Engineer: The binder covers a mostly helical surface near the N-terminus of its target, a DUF6197 family protein from Rhodococcus. These are the sequences.

Target: MNFQIKVDLLNAANILETEGWGQEGYIISGDPEDSTYCYCAAGSILRAVGIPPENIDPDDYKGTAKQEDRFDRAMDALGVSLGLDPGYGFVNWNSLIPEWNDADDQTAGNVIASIRKAAGELK

Starting minibinder: QKESEELLEKFANELAIPFQKIFDKVEEEAEDLEEEEAEEIEEKIEELLEKQFDEEMELVKKALSQ

Backbone model:
Amino acid sequence: MNFQIKVDLLNAANILETEGWGQEGYIISGDPEDSTYCYCAAGSILRAVGIPPENIDPDDYKGTAKQEDRFDRAMDALGVSLGLDPGYGFVNWNSLIPEWNDADDQTAGNVIASIRKAAGELK
Amino acid sequence: QKESEELLEKFANELAIPFQKIFDKVEEEAEDLEEEEAEEIEEKIEELLEKQFDEEMELVKKALSQ
Repeated sequence: MNFQIKVDLLNAANILETEGWGQEGYIISGDPEDSTYCYCAAGSILRAVGIPPENIDPDDYKGTAKQEDRFDRAMDALGVSLGLDPGYGFVNWNSLIPEWNDADDQTAGNVIASIRKAAGELK
Repeated sequence: QKESEELLEKFANELAIPFQKIFDKVEEEAEDLEEEEAEEIEEKIEELLEKQFDEEMELVKKALSQ
């Protein structure tokens, strides 16, 4: 399980690097003529676990149970790596990670590096 | 030193692409199996792929340290 999640995170970072990073939505429309899309950190993980762009909306997504479980586990790994756990035993990564991604001073480079760091910490 | 670490990271990122395709293929081929059988096969393949990944990373690490 951890190794598959590590691979998912590495591919999420690859997706951001090659396709594009964005904010304020899992998926952000690019050039309509090219059918290109940018993704936030969470959106790139949705893509990495195999959910196609047509099943991803700016605020929702639909995958198989296995794909969504992999997404949840990858989000947990990233959130832990970022130190976003508030410490009271209940964590909503689907809120905390988008807040981190959407910070005004956030950059594509930092997001990509953070995902790669999270992947490296999985052993 | 820094260049070696960057090359190792780049290799890991590149290796992730074909490994993900193998995972996707295995999951597809296991769809028709009973859930417990599919999980057992997927776990065994994951262990083999992790071993292969680690061996390839170790070979690159040794080559860079020579």

How do the two fit together?

Analyst: The structures and binding outcomes here all come from a model, and none is measured. Two binder helices lie against a hydrophobic strip formed by target F3, V7 and L10. Around it are the target's polar Q4, N11 and N14 and its positive K66, R70 and R116. Each step is compared with the reference, the best design so far, which at first is the starting sequence.

Engineer: The first step changes the binder from E to D at position 27 and E to P at position 46. Is that a weaker or stronger partner for the target?

Analyst: Weaker, the prediction suggests. Binder E27, in the first helix, forms a salt bridge with target R70. E46, in the second, hydrogen-bonds to the backbone of target M1, F3 and Q4. The variant has no reliable placement, so its contacts are unknown. Aspartate has less reach, and proline both removes the carboxylate and strains a helix, so either could be responsible.

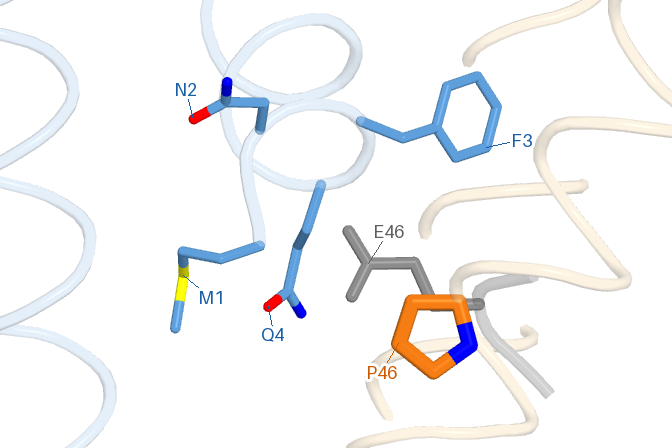
E to P at binder position 46 beside target M1, N2, F3 and Q4, with the old side chain gray, the new one orange and target residues blue. These views use one predicted model apiece and draw its polar contacts as dashes; the text goes by what most predictions agree on, which may be fewer bonds.

Engineer: Can I order A to P at position 16 with E to S at position 27 without worrying about losing binding?

Analyst: No, predicted binding drops, and the model cannot settle on a complex. Binder A16 rests on target L10 and makes a backbone hydrogen bond to target N11. Proline may distort the first helix just where it comes close, while serine at 27 cannot form the salt bridge to R70.

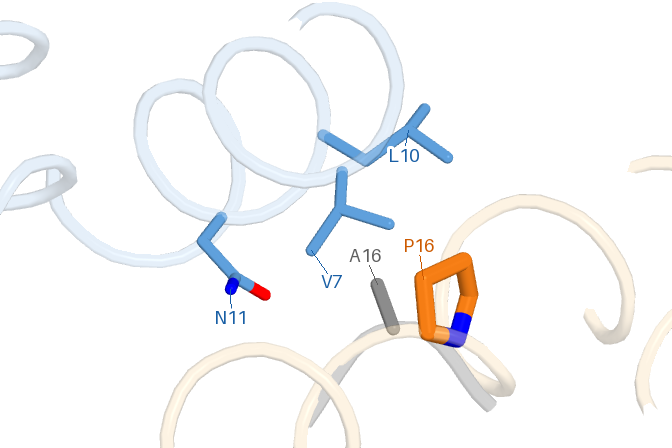
A to P at binder position 16, with target V7, L10 and N11.

Engineer: What's the effect of A to S at position 12 and E to D at position 50?

Analyst: Negative, as modelled. Binder A12 only grazes target L10, while E50 lies against the ring of target F3. The variant's position is uncertain. Both replacements favor helices less, and aspartate offers less carbon chain to cover a ring, which may explain the loss.

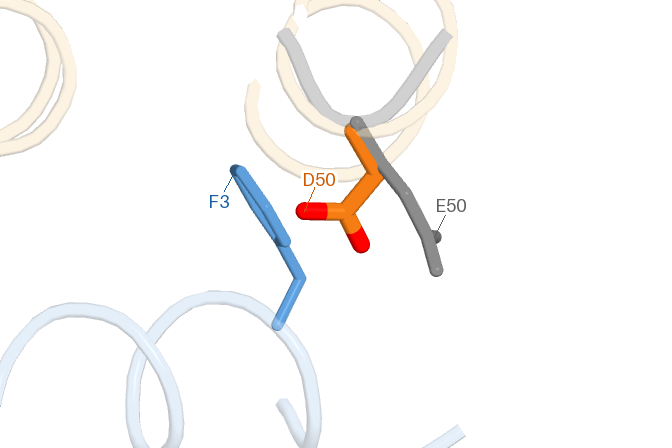
E to D at binder position 50 near target F3, with the variant laid onto the earlier design's pose.

Engineer: Would F to M at position 23 and Q to R at position 52 hurt how this binder sticks?

Analyst: No, they are predicted to help, and this becomes the reference. Binder M23 covers target F3, Q4 and V7 just as F23 does, and position 52 has no lasting target contact with either residue. Elsewhere, binder Q20 gains a hydrogen bond to target Q4, E46 settles against Q4, and E27 now pairs with target K66. Flexible methionine may let the helices seat better than a rigid ring does, though the arginine could also contribute.

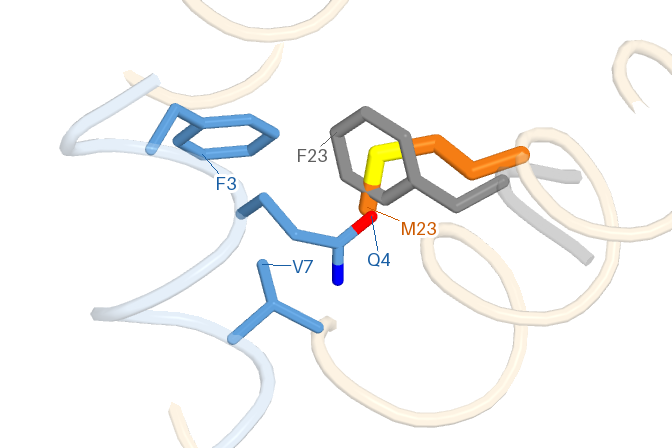
F to M at binder position 23, with target F3, Q4 and V7.

Engineer: How does E to R at position 9 with Q to K at position 20 compare with the reference in affinity?

Analyst: It is predicted to fall far short, with no dependable binding mode. Binder E9 lies against target R116, so arginine there would bring like charges together. Binder Q20 hydrogen-bonds to target Q4 and touches V7. Lysine cannot accept a hydrogen bond as an amide can, and it adds a charge beside the hydrophobic strip. Both are plausible costs.

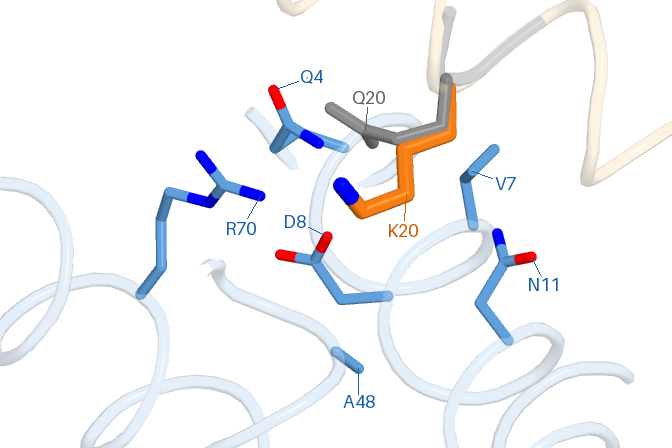
Q to K at binder position 20, with target Q4, V7, D8, N11, A48 and R70.

Engineer: Next come E to D at position 27 and E to P at position 46 again, now on the design with M23 and R52. Weaker or stronger?

Analyst: Much weaker, it appears from the model, which again finds no convincing complex. In this reference, binder E27 pairs with target K66, and E46 bonds to the backbone of target M1 and Q4. The earlier gain evidently cannot offset disturbing both glutamates.

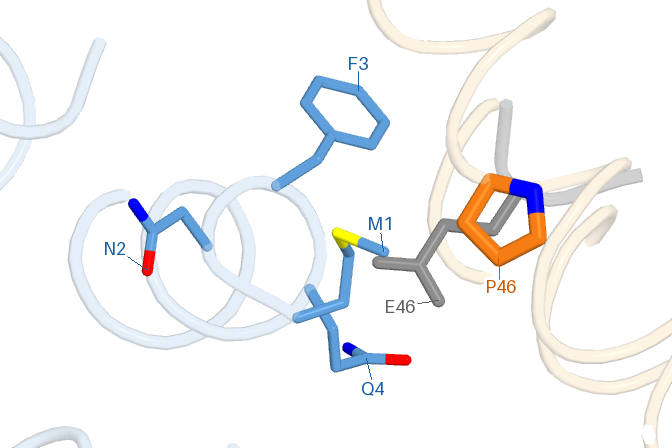
E to P at binder position 46, with target M1, N2, F3 and Q4.

Engineer: Is E to P at position 42 with L to A at position 49 safe to order, as far as binding goes?

Analyst: No, computed binding drops sharply, and the binder cannot be placed with confidence. Binder E42 forms a salt bridge with target K66, which proline would remove while straining the second helix. L49 hardly reaches target F3, but shrinking it might loosen the binder's own core.

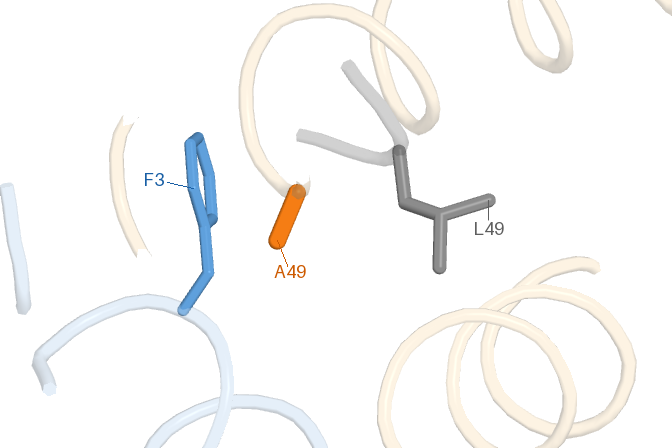
L to A at binder position 49, with target F3.

Engineer: What's the effect of E to K at position 6 and F to K at position 11?

Analyst: Positive, and strongly so in the prediction, making this the new reference. Neither first-helix position holds a steady contact with the target, before or after. Yet binder F53 now reaches target K6 and L10, and binder D54 pairs with target K123, while Q20 leaves target V7 and M23 leaves F3. The gain seems indirect. Lysines might stabilize this very acidic binder or shift its helices, but the contacts do not establish a cause.

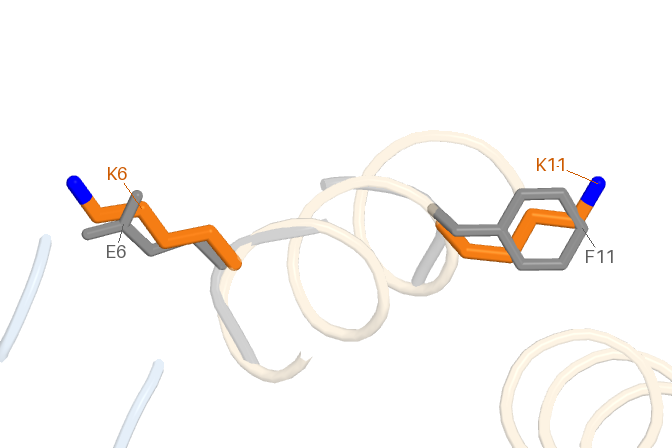
E to K at binder position 6 and F to K at position 11, with no target residue close enough to be drawn.

Engineer: Would N to M at position 13 and I to L at position 17 hurt binding?

Analyst: Yes, they are predicted to hurt. Binder N13 hydrogen-bonds to target R116. Methionine keeps the backbone bond to target N14 and lies against N14 and R116, but loses the bond to the arginine. Binder L17 gains a backbone bond to target N11, which isoleucine only brushes, and the D54 salt bridge disappears. The added contacts may not repay the loss of a polar partner for R116.

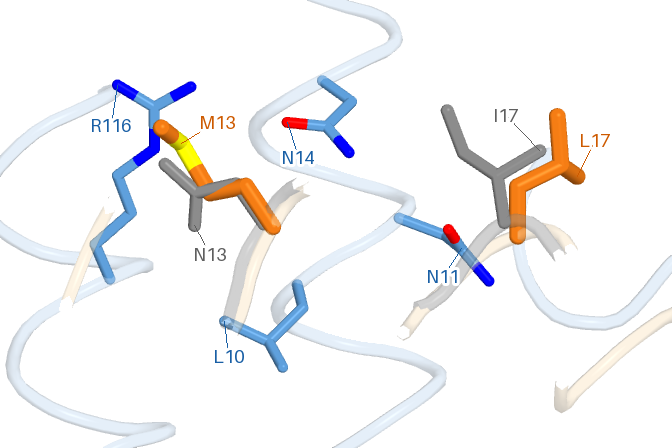
N to M at binder position 13 and I to L at position 17, with target L10, N11, N14 and R116.

Engineer: Where does N to D at position 13 with E to S at position 50 stand against the reference?

Analyst: Far below it in predicted affinity. Binder D13 makes a salt bridge with target R116, but it also sits near the negative target E17 and loses the backbone bond to N14. Binder A16 loses its bond to target N11, E9 leaves R116, and D54 leaves K123. S50 still touches target F3, and some hydrophobic contacts are gained elsewhere. Repulsion and lost hydrogen bonds may outweigh the new salt bridge, although the serine could share the blame.

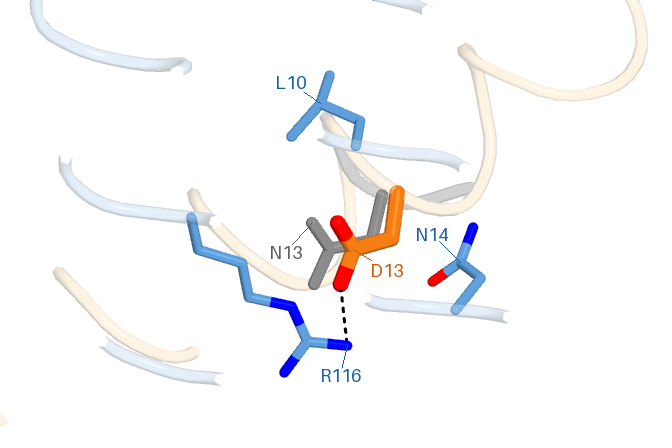
N to D at binder position 13, with target L10, N14 and R116.

Engineer: Does E to D at position 9, again with E to S at position 50, make a weaker or stronger partner?

Analyst: Weaker, according to the model. Binder D9 keeps the charge but loses glutamate's contact with target R116, which suggests that reach matters there. S50 stays on target F3, with less side chain to offer it, and the bridge from binder D54 to target K123 is lost.

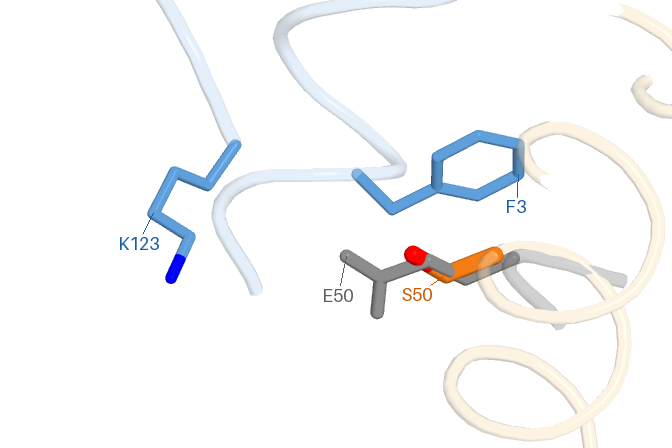
E to S at binder position 50, with target F3 and K123.

Engineer: Can I order E to V at position 9 with E to L at position 46 and expect binding to hold?

Analyst: No, expect a large drop. The short, branched binder V9 scarcely meets target R116. L46 still touches target Q4, but loses F3 and the hydrogen bonds to the backbone of M1 and Q4. The D54 bridge goes too. Backbone NH groups at the start of a helix need acceptors, so glutamate probably caps the target's helix in a way leucine cannot.

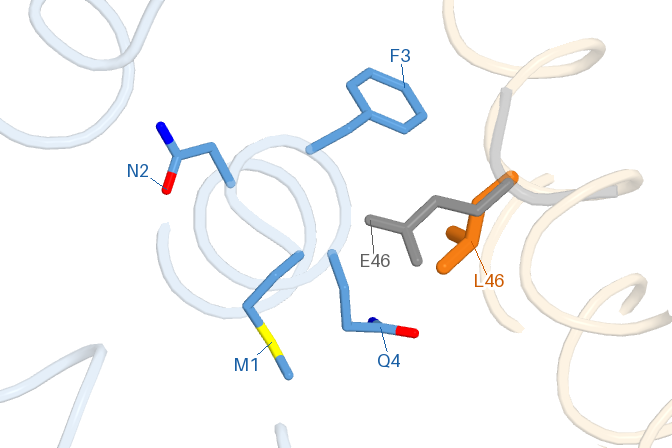
E to L at binder position 46, with target M1, N2, F3 and Q4.

Engineer: And the effect of A to E at position 16 with E to S at position 50?

Analyst: Negative, by a wide predicted margin, with no trustworthy placement. Binder A16 fits closely against target L10 and N11, where a longer, charged side chain probably lacks room. The previous variant with S50 keeps its contact to target F3 and loses less, so position 16 is the likelier culprit.

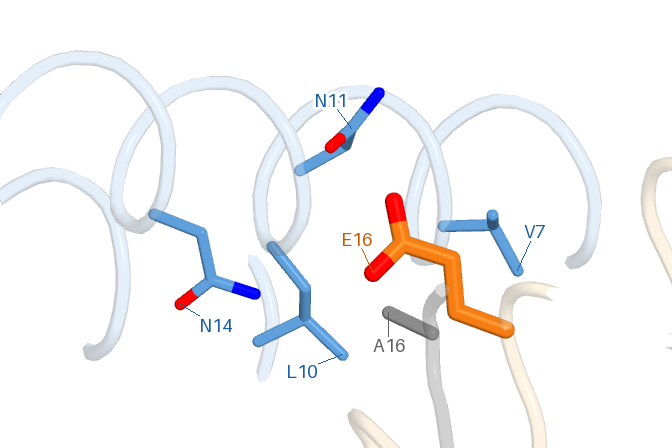
A to E at binder position 16, with target V7, L10, N11 and N14.

Engineer: Would Q to L at position 20 and E to D at position 27 hurt its hold on the target?

Analyst: Yes, they are predicted to hurt badly, and the bound arrangement is unresolved. Leucine cannot reproduce the hydrogen bond from binder Q20 to target Q4. Binder E27 is only marginally in touch with target K66 here, which points toward position 20, though every variant with D27 so far also fares worse.

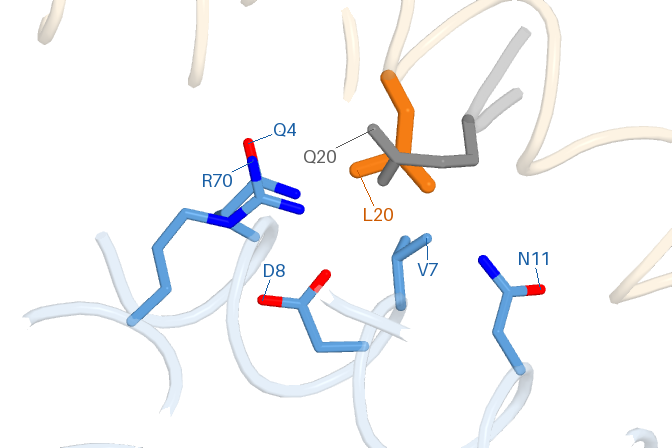
Q to L at binder position 20, with target Q4, V7, D8, N11 and R70.

Engineer: How does E to Q at position 9 with K to A at position 21 compare with the reference?

Analyst: It outperforms it in predicted affinity and becomes the reference. Binder Q9 has glutamate's length and stays against target R116, so a negative charge appears unnecessary there. Position 21 has no stable target contact either way, though alanine may steady the helix. Binder A12 now rests on target L10. The D54 bridge is lost despite the gain, so it seems dispensable.

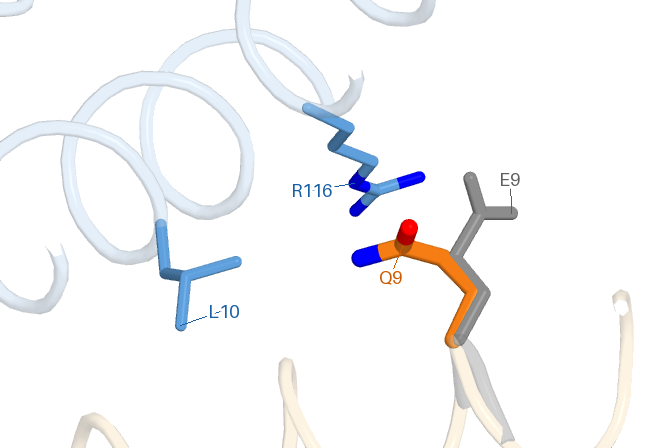
E to Q at binder position 9, with target L10 and R116.

Engineer: With E to D at position 27 and E to F at position 46, is the binder a weaker or stronger partner?

Analyst: Far weaker, the model indicates. Binder E27 forms a salt bridge with target K66 in this reference, and D27 hardly reaches it. F46 gives up the hydrogen bonds to the backbone of target M1, F3 and Q4, and only skims F3 and Q4. Binder Q20 regains target V7 and M23 regains F3, but this apparently cannot replace the polar anchors.

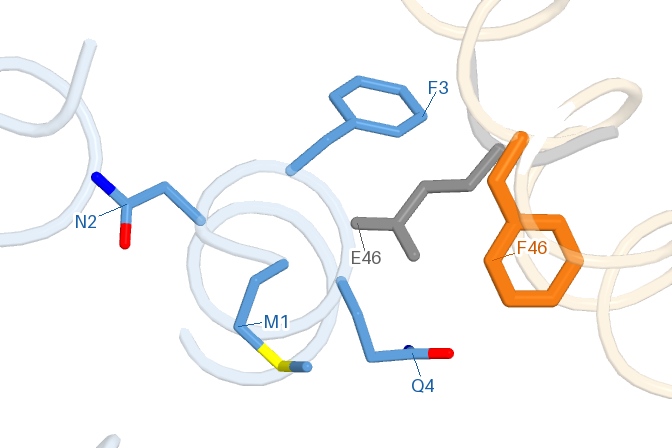
E to F at binder position 46, with target M1, N2, F3 and Q4.

Engineer: Could I order N to Y at position 13 and F to W at position 53 without risking binding?

Analyst: No, predicted binding falls steeply, and no clear complex emerges. Binder N13 fits between target N14 and R116, while F53 lies on target F3, K6 and L10. Both replacements are bulkier, and either might push the binder off the surface.

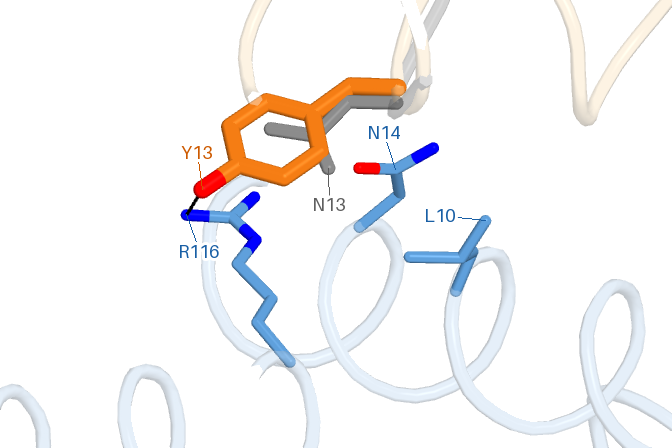
N to Y at binder position 13, with target L10, N14 and R116.

Engineer: Which design comes out best overall?

Analyst: The one carrying K6, Q9, K11, A21, M23 and R52. Its predicted binding is far better than the starting design's, and its interface is modelled with confidence.

Final design: QKESEKLLQKKANELAIPFQAIMDKVEEEAEDLEEEEAEEIEEKIEELLEKRFDEEMELVKKALSQ

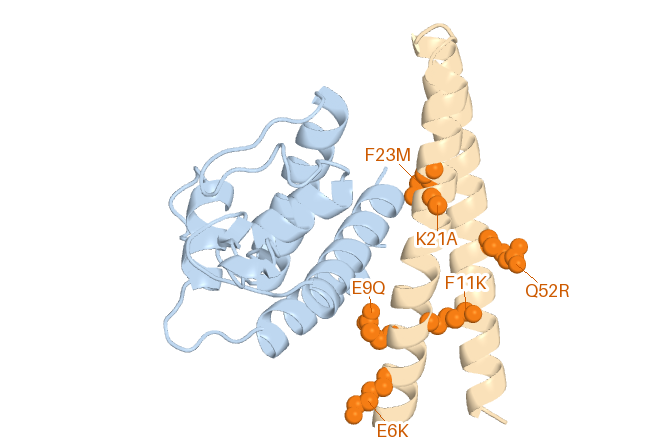
The whole final complex, with the target pale blue, the binder pale orange and the side chains that differ from the start as orange spheres.

Engineer: So what does this target want from a binder?

Analyst: The predictions favor a close hydrophobic fit held by polar anchors, though the changes come in pairs, so individual roles are inferred. Binder F19, F53 and the carbon chain of E50 cover target F3, flexible M23 lies on V7 and Q4, and small alanines at 12 and 16 meet L10.

Around that strip, they favor glutamate at binder position 46 to cap the target's helix, and glutamates at 27 and 42 to reach target K66. Neutral amides suit the other sites: binder Q20 for target Q4, N13 for N14 and R116, and Q9 alongside R116. Positions away from the interface are worth exploring, as the lysines at 6 and 11 suggest.

They argue against prolines in these helices, shortened side chains at 9, 27 and 50, and hydrophobic replacements at 13, 20 and 46. They also discourage extra bulk at 13, 16 and 53, positive charge at 9 and 20, and an acid at 13, where target E17 is close.